The target is a ParD-like antitoxin of a type II toxin-antitoxin system from Actinomycetota.

Target sequence: MRTTPATRLPADVYEPAAAEAPGASRTVPQQIAHWARIGRELEMSPQVNHRAVQQVLAGNGSYDLLGEREQAVVRGNWAERWAALREGLDLEAEFKAAGRSYSEADEDGNLIIRPAIG

Starting binder sequence: GKNFFRTYYIDFEFDGESHFFLVVVGVSVDEDENTANIILKVFSPLGEQVDEEFEIDLDDDDDDDDIEEKVQDVVEKNLEKLLKKLLEKIKQ

Here is the predicted structure of the unmutated complex.
């Protein structure tokens, strides 16, 4: 069996895979590979209207008018964009600029991303 | 003090169409003043954004769950307004 060098993955990919893998009888790497294979096949499918997907991604089309497969491709792309956006946020710096510098537990590396409103 | 950070996605229907946004809620607690400052950010899929800041008073006996509940109330009361504000900005 051939392997490649280890690749670090974003938490928004890794954590759902870690949650799902035991129930699917997979290791976490196997779960990620499973999704990657399915996602590649979905995106490469001739049945996906890529022009319509690109229009919505550019802000020029209606998400509601897409088929379910196109909507899934769009949501994957949006998640990627928003993950990059979150990586660039520095809320501590924004609070410091507003004169509200409070910082706690930075060594956790977690500014506490929680599921929707608790 | 403490800093809290929460993100989630929201589907918002406006003028008969679904719009999708990233919502970011940041909270900074000032234990000396017994206040919390809340930054609410909303981003479109193209990265356009609007932000708003709120301050709330805390009770001496508020724990983290109490603070979270108060923050949730502020977000619920203000989120739709902010989403509409972003949609109007995009139309400009």
């Amino acid at each position: 069996m051939r392997t490649t060098p280890a690749t670090r993955l974003p938490a928004d990919v890794y954590e759902p895979a870690a949650a799902e893998a035991p129930g699917a009888s997979r290791t976490v790497p196997q779960q990620i590979a499973h999704w990657a294979r399915i996602g590649r096949e979905l995106e490469m499918s001739p049945q996906v209207n890529h022009r319509a997907v690109q229009q919505v991604l550019a802000g020029n089309g209606s998400y509601d008018l897409l088929g379910e497969r196109e909507q899934a491709v769009v949501r994957g792309n949006w998640a990627e964009r928003w993950a990059a956006l979150r990586e660039g946020l520095d809320l501590e710096a924004e609070f410091k600029a507003a004169g509200r510098s409070y910082s706690e537990a930075d060594e956790d590396g977690n500014l506490i991303i929680r599921p929707a409103i608790g | 003090g403490k800093n809290f950070f929460r993100t989630y996605y929201i589907d918002f229907e406006f003028d008969g169409e679904s719009h999708f946004f990233l919502v970011v809620v940041g909270v900074s607690v000032d234990e000396d003043e017994n206040t919390a400052n809340i930054i609410l950010k909303v981003f479109s899929p193209l990265g356009e954004q609007v932000d708003e800041e709120f301050e709330i008073d805390l009770d001496d006996d508020d724990d983290d769950d109490d603070i979270e509940e108060k923050v949730q109330d502020v977000v619920e009361k203000n989120l739709e307004k902010l989403l509409k504000k972003l949609l109007e900005k995009i139309k400009q």

All structures here are predictions, and every judgment of binding was computed from them rather than measured.

## Design 1: Strand 3 and the helix

The starting binder served as the template, the best design so far. Mutating its Phe43 to Asp and Glu68 to Pro gave a severely impaired predicted binder, with no reliable placement on the target. Phe43 had rested on the target's Leu85 and Leu89, a greasy surface ill suited to a carboxylate. Glu68 had no stable contact, but proline could have disrupted its helix, so either mutation might have been responsible.

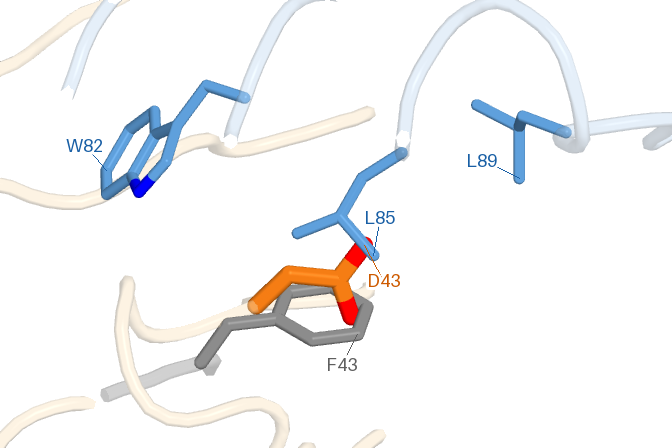
Phe43 to Asp near the target's Trp82, Leu85 and Leu89, with the old side chain gray, the new one orange and target residues blue. These views use one predicted model apiece and draw its polar contacts as dashes; the description keeps to bonds found in a majority of the models.

## Design 2: Four contact positions

After Ser18 to Gln, Phe43 to Met, Pro45 to Arg and Glu53 to Leu, predicted affinity fell sharply and no dependable complex emerged. Ser18 had hydrogen-bonded to the target's Asp64, and Glu53 had paired with its Arg100. Pro45 had sat against target Trp78 and Trp82, with a backbone hydrogen bond to Arg81. A second arginine there may have been repelled, though losing the Phe43 ring could also have hurt.

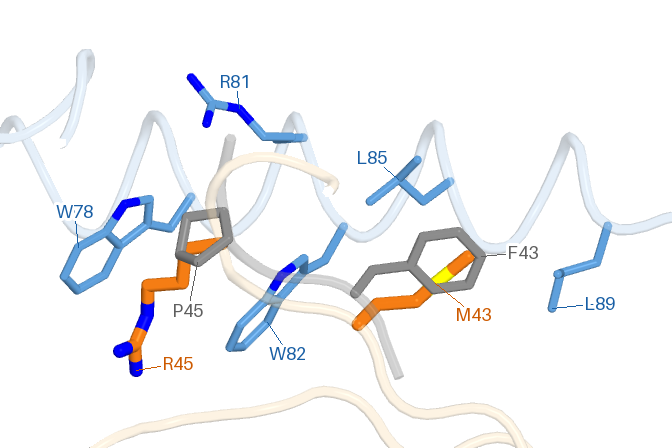
Pro45 to Arg and Phe43 to Met beside the target's Trp78, Arg81, Trp82 and Leu85.

## Design 3: Positions 20 and 46

The predicted effect of Phe20 to Ile and Leu46 to Thr was strongly negative, leaving the binding position uncertain. Phe20 had nestled against the target's Tyr63 and Trp78, while Leu46 only grazed the target. Replacing a flat ring with a shorter, branched side chain between aromatics seemed the likelier cause.

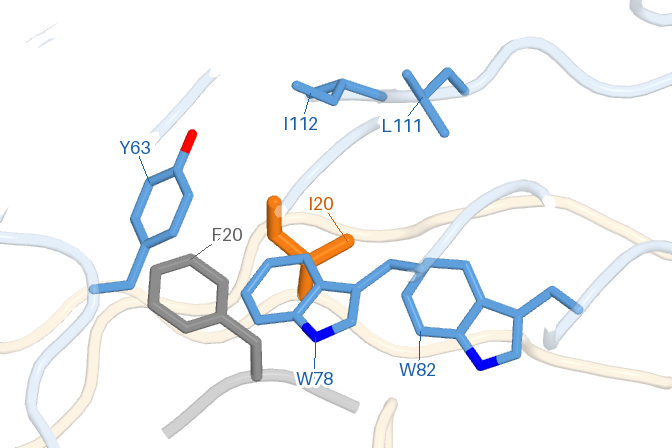
Phe20 to Ile near the target's Tyr63, Trp78 and Trp82.

## Design 4: Along strand 2

With Ser18 to Tyr and Val29 to Asn, modelled engagement was weaker than the template's. Tyr18 kept the backbone hydrogen bond to the target's Asp64 but replaced serine's side-chain bond with packing. Position 29 stayed out of contact. The binder also shifted, and its Thr7 lost a hydrogen bond to target Arg86, perhaps a cost of accommodating the ring.

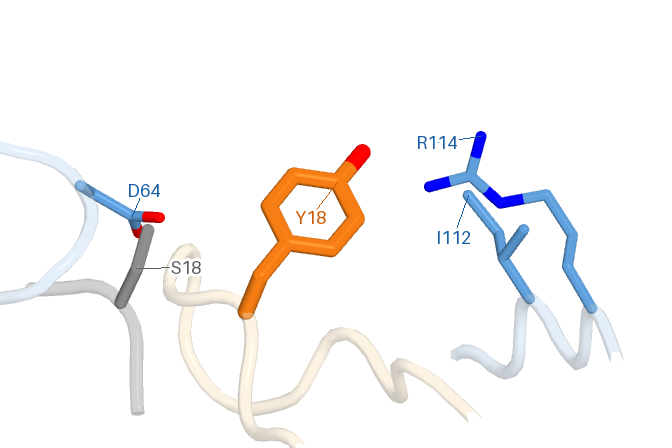
Ser18 to Tyr beside the target's Asp64.

## Design 5: Strands 1 and 4

Lys2 to Tyr, Gly47 to Leu and Phe54 to Tyr produced a better predicted binder, which became the template. Gly47 had scarcely reached the target's Leu85, whereas leucine packed against it. The binder repositioned, settling its Leu46 onto target Gly59. Neither tyrosine made lasting contact, so added hydrophobic packing was a plausible explanation, though no mutation was tested alone.

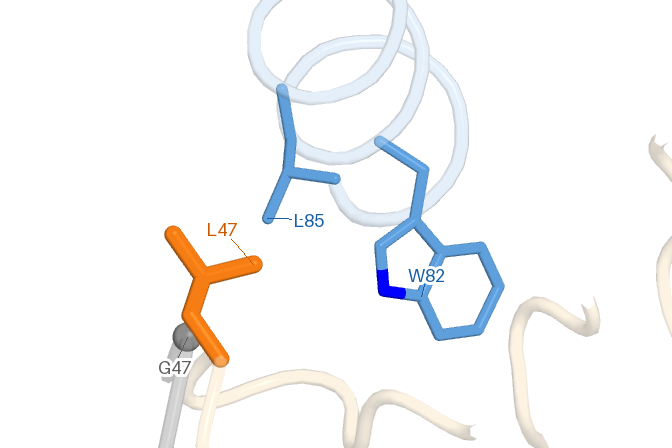
Gly47 to Leu near the target's Trp82 and Leu85.

## Design 6: Across three strands

Computed affinity dropped steeply after Tyr2 to Ile, Tyr9 to Leu, Leu22 to Val and Phe43 to Asn, and the binder could not be placed with confidence. Tyr9 had covered the target's Ala79, Trp82 and Ala116, Leu22 had met Trp82, and Phe43 had met Leu85. Shrinking all three probably stripped too much cover from this face of the target's helix.

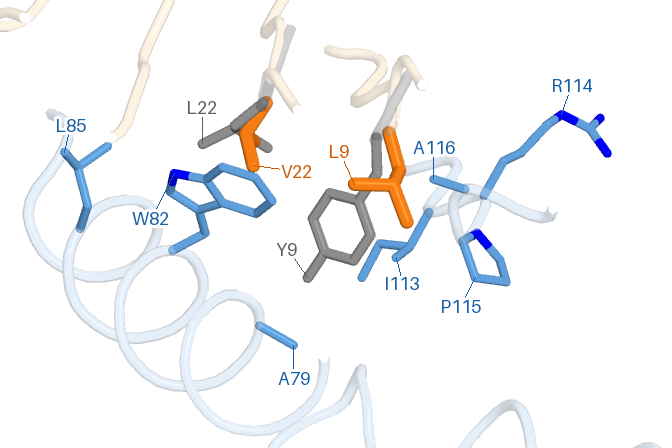
Tyr9 to Leu and Leu22 to Val, overlaid on the template's pose, near the target's Ala79, Trp82 and Ala116.

## Design 7: Positions 8 and 53

The predicted effect of Tyr8 to Phe and Glu53 to Ala was neutral, and the template stayed. Position 8 lost touch with the target's Arg114. Position 53 exchanged its salt bridge to target Arg100 for packing on Tyr102 as the binder moved, and binder Lys41 left target Leu91. The salt bridge therefore appeared dispensable.

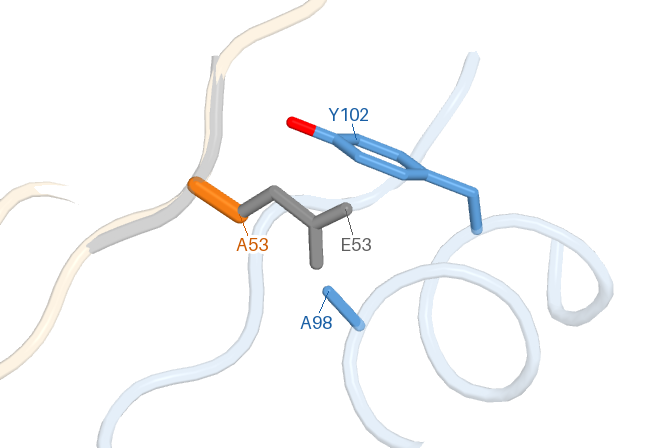
Glu53 to Ala near the target's Ala98 and Tyr102, with the old binder overlaid on the new pose.

## Design 8: Strand 1 and a loop

Tyr2 to Ala, Thr7 to Ala and Leu46 to Ile reduced modelled engagement. Ala7 still touched the target's Arg86 but had no hydroxyl to bond with it. In the shifted complex, Ile46 merely brushed target Gly59, where leucine had packed. Either loss could have mattered, while position 2 had no persistent contact before or after.

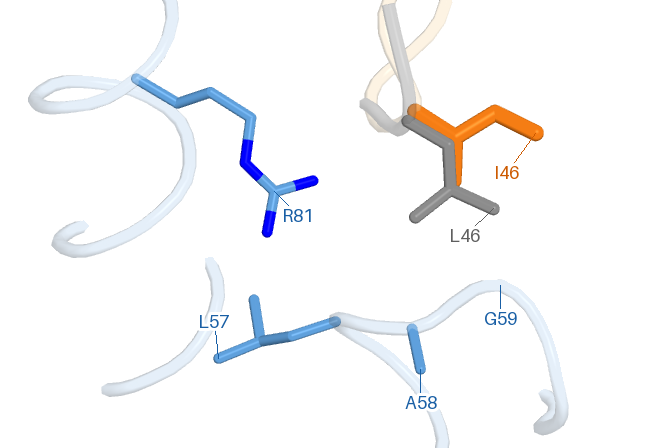
Leu46 to Ile near the target's Leu57, Gly59 and Arg81.

## Design 9: Positions 3, 28 and 47

Asn3 to Thr, Ser28 to Trp and Leu47 to Ala gave an equivalent predicted binder, so the template stood. Position 3 left the target's Tyr102, and Trp28 kept contact with Phe95 but lost serine's hydrogen bond to the Ser101 backbone. The binder shifted, Ala47 hardly reached target Leu85, and Leu46 came off Gly59. These losses did not explain the tie, which cautioned against crediting Leu47 alone for the earlier gain.

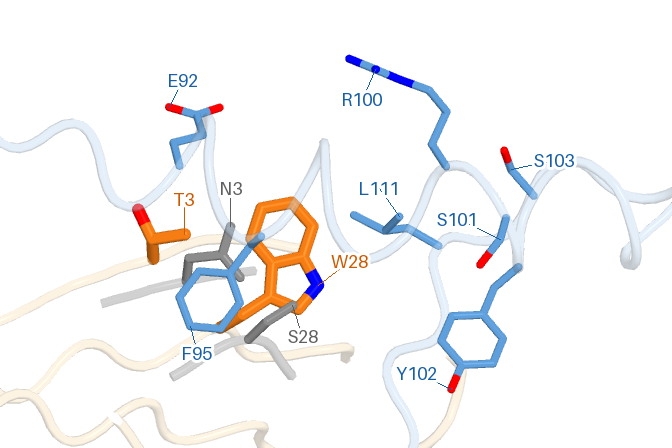
Ser28 to Trp and Asn3 to Thr around the target's Phe95, Ser101 and Tyr102.

## Design 10: Revisiting 28 and 47

Predicted affinity declined after Ser28 to Phe and Leu47 to Met. Phe28 spread over the target's Phe95, Arg100, Ser101 and Tyr102 at the expense of serine's hydrogen bond, and Met47 still met Leu85. Since the previous design had tolerated a large ring and the loss of that bond, the contacts offered no clear explanation.

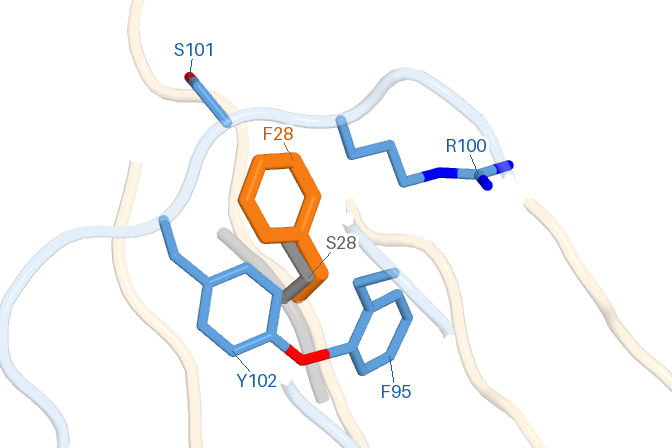
Ser28 to Phe beside the target's Phe95, Arg100, Ser101 and Tyr102.

## Design 11: Three strands and a loop

Together, Asn3 to Leu, Ile39 to Leu, Pro45 to Gly and Glu53 to Trp had a positive predicted effect, making this the new template. Leu3 moved from the target's Tyr102 to Glu92 and Phe95, and formed a backbone-to-backbone hydrogen bond with Arg114. Leu39 added target Glu94 to its Phe95 contact, and Trp53 traded a salt bridge for packing on Phe95, Ala98 and Arg100. Gly45 gave up proline's tryptophan contacts but kept the backbone bond to target Arg81.

As the binder shifted, Tyr2 reached target Arg114, Val24 reached Leu91, and Ser28 bonded to the Arg100 backbone. Surrounding the target's Phe95 with hydrophobic side chains may have helped, although the four contributions could not be separated.

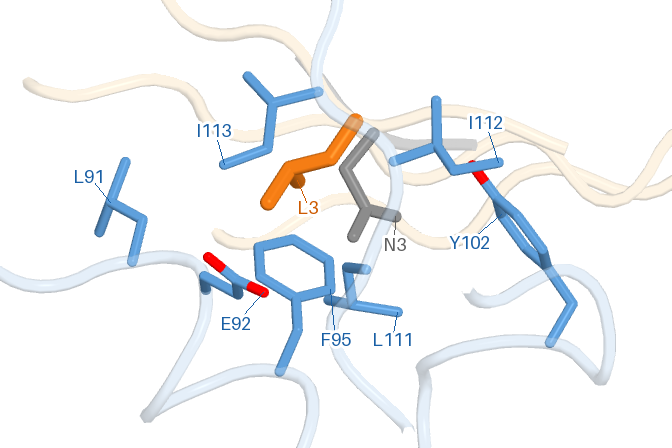
Asn3 to Leu near the target's Leu91, Glu92, Phe95 and Tyr102.

## Design 12: Positions 1 and 28

With Gly1 to Ser and Ser28 to Leu, modelled engagement was comparable to the template's, and neither was kept. Position 1 swapped backbone hydrogen bonds to the target's Tyr102 and Glu104 for contact with Ser103. Leu28 lost the bond to target Arg100 but packed on Phe95, Arg100 and Ser101, while Leu3 gained Leu91. Extra packing may have offset the lost bonds.

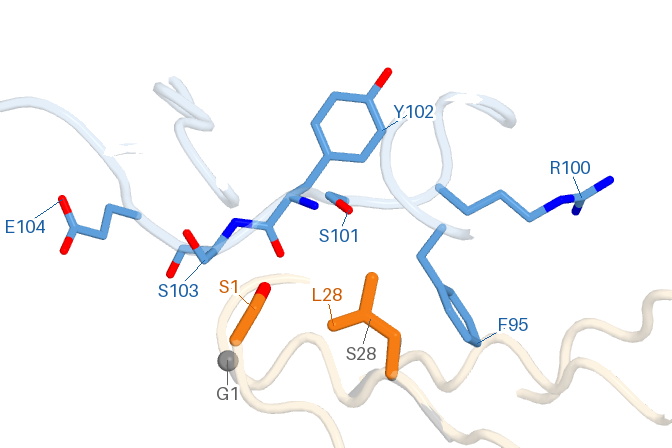
Ser28 to Leu and Gly1 to Ser near the target's Phe95, Arg100 and Ser103.

## Design 13: Two glutamates

Glu17 to Lys and Glu88 to Lys yielded an improved predicted binder, which took over as the template. Glu17 had skimmed the target's Asp64, and lysine lay against it. Removing a like charge plausibly helped, though no salt bridge appeared. Lys88 made no contact, but it also made this acidic binder less negative.

Elsewhere, Tyr9 gained a hydrogen bond to target Asp12 and Phe20 reached Trp82. Ser18 lost its side-chain bond to target Asp64, Leu22 left Arg86, and Val24 left Leu91.

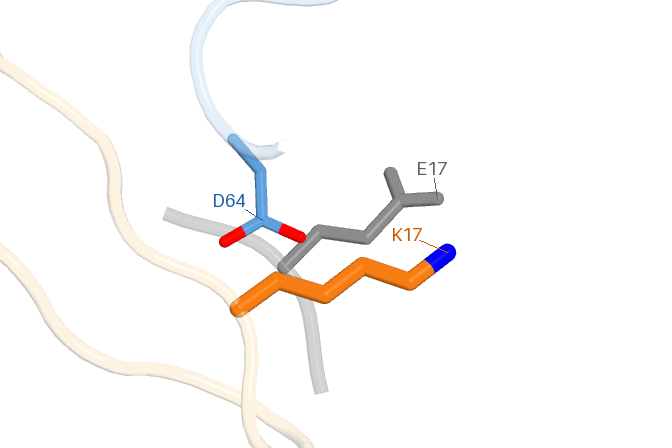
Glu17 to Lys beside the target's Asp64.

## Design 14: Positions 1 and 46

Predicted affinity was essentially unchanged after Gly1 to Ser and Leu46 to Gln, and the template remained. Gln46 stayed on the target's Gly59 and added hydrogen bonds to the backbone of Val56 and Leu57, so a polar group could fit there. Ser1 made no contact. Leu3 gained target Leu91, but Tyr2 and Leu3 lost Arg114 and Phe4 lost Ile117, possibly cancelling any benefit.

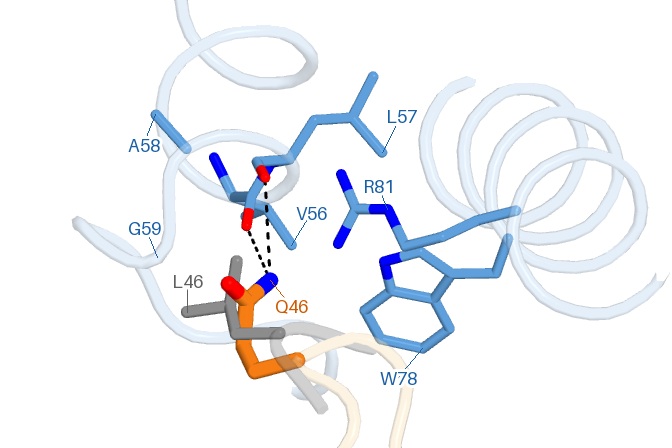
Leu46 to Gln near the target's Val56, Leu57 and Gly59.

## Design 15: Strands 2 and 3

The computed effect of Phe21 to His, Val24 to Leu and Leu39 to Met was negative. Position 21 still only brushed the target's Trp82, and position 24 still met Leu89. Met39 kept target Phe95 but lost Glu94. That small change hardly explained the decline, and altered packing within the binder may have contributed.

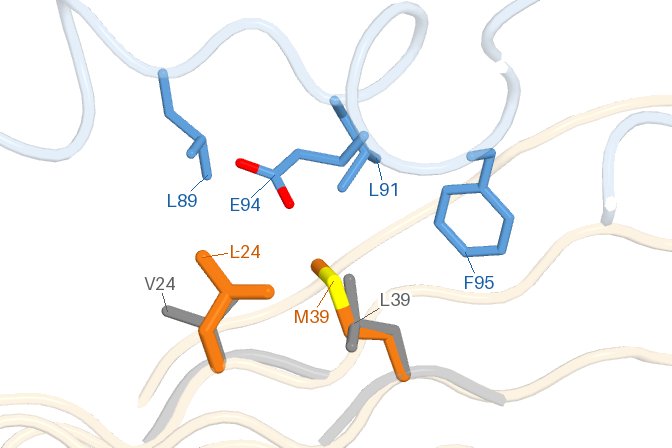
Leu39 to Met and Val24 to Leu near the target's Leu89, Glu94 and Phe95.

## Design 16: Position 3 and the helix

Mutating the binder's Leu3 to Tyr, Asp64 to Glu and Glu68 to Lys left modelled engagement about level, so the template held. Tyr3 kept the target's Glu92 and Phe95, added Tyr102 and hydrogen-bonded to Ser101, but lost the backbone bond to Arg114. The binder's helix lost its salt bridge to target Arg114 and its contacts with Ile117, and Ser28 lost a bond to the Tyr102 backbone. The tyrosine's new contacts may have compensated.

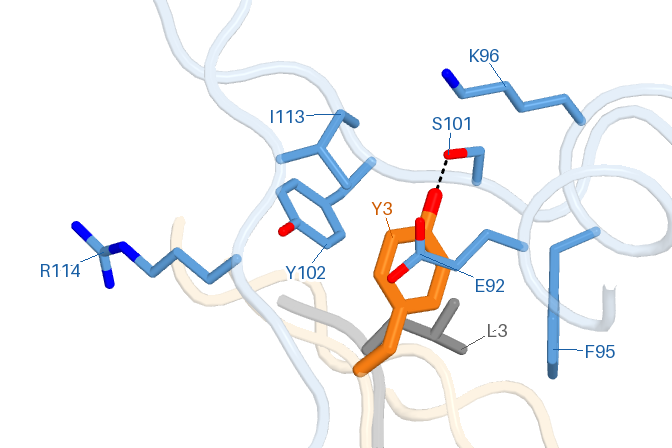
Leu3 to Tyr among the target's Glu92, Phe95, Ser101 and Tyr102.

## Design 17: Positions 4, 41, 43 and 67

Phe4 to Arg, Lys41 to Val, Phe43 to Leu and Ile67 to Val gave a far poorer predicted binder with no trustworthy placement. Phe4 had lain on the target's Ala116 and Ile117, a nonpolar patch unlikely to suit arginine, and Ile67 had grazed Ile117. Valine could not replace Lys41's salt bridge to target Glu94. Phe43, the partner of target Leu85, was again replaced, but again alongside other suspects.

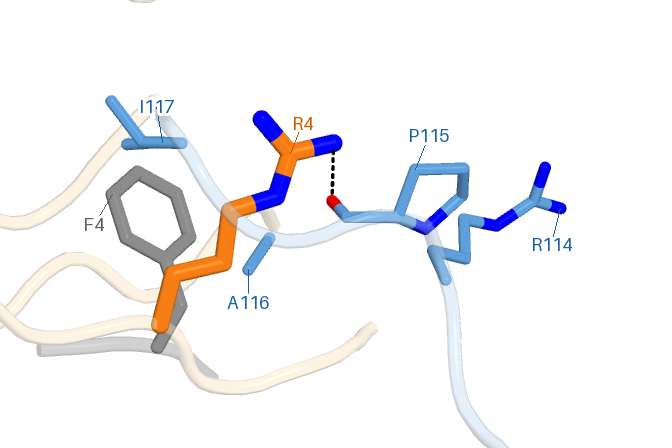
Phe4 to Arg near the target's Arg114, Ala116 and Ile117.

## Design 18: Positions 3, 11 and 26

After Leu3 to Arg, Asp11 to Glu and Gly26 to Ser, predicted affinity was lower. Arg3 abandoned the target's Glu92, Phe95 and Arg114 for Tyr102 and Ser103, bonding to the latter's backbone. Ser26 packed on target Leu91 and Phe95, while position 11 lost a faint contact with Arg75. Ser18 and Ser28 gained hydrogen bonds, but Phe4, Lys17 and Phe20 lost packing. The new polar contacts apparently did not repay the lost hydrophobic ones.

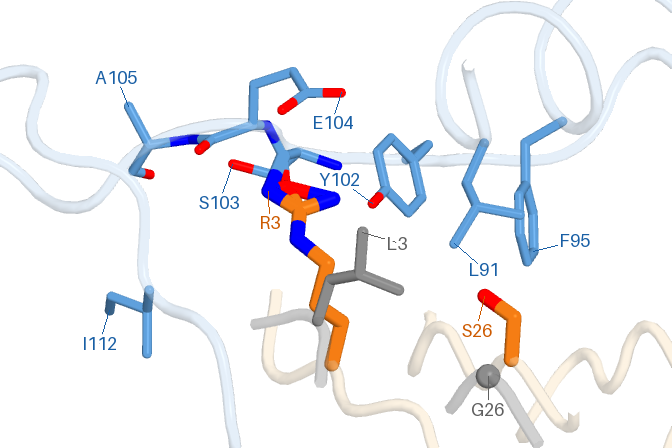
Leu3 to Arg and Gly26 to Ser near the target's Leu91, Phe95, Tyr102 and Ser103.

## What the target wants

Design 13 was the best overall, with a confidently modelled interface and much better predicted binding than the start. It carried the mutations from designs 5, 11 and 13.

Final binder sequence: GYLFFRTYYIDFEFDGKSHFFLVVVGVSVDEDENTANILLKVFSGLLEQVDEWYEIDLDDDDDDDDIEEKVQDVVEKNLEKLLKKLLKKIKQ

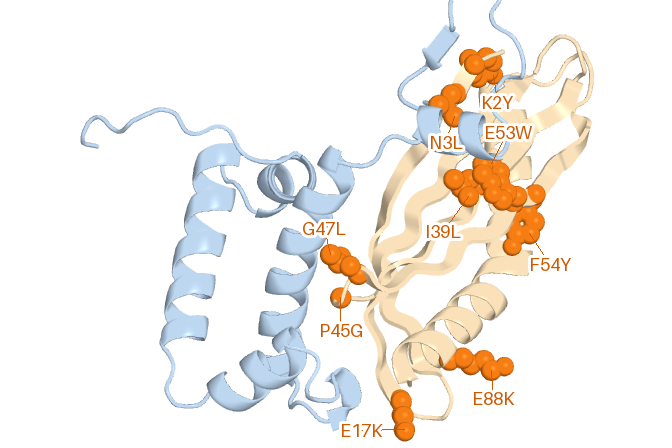
The final complex, with the target pale blue, the binder pale orange and side chains that differ from the start as orange spheres.

The predictions favored a hydrophobic sheet over the target's Trp78, Trp82, Leu85 and Leu89, with aromatics at binder positions 9, 20 and 43 and aliphatic residues at 22 and 24. They also favored covering target Leu91 and Phe95 with Phe5, Leu3, Leu39 and Trp53, and keeping Phe4 on Ala116 and Ile117.

Around this packing, the best model held polar links from Thr7 to target Arg86, Lys41 to target Glu94, and the backbones of binder residues 18, 44 and 45 to target Asp64, Trp82 and Arg81. Lysine at 17 was preferred to glutamate near target Asp64, while extra bulk at 28 brought no predicted gain.

The predictions argued against shrinking the central aromatics, placing arginine at 3, 4 or 45, and above all replacing Phe43, since every design that did so lost its reliable placement. Because mutations always came in groups, these preferences remained inferences about individual residues.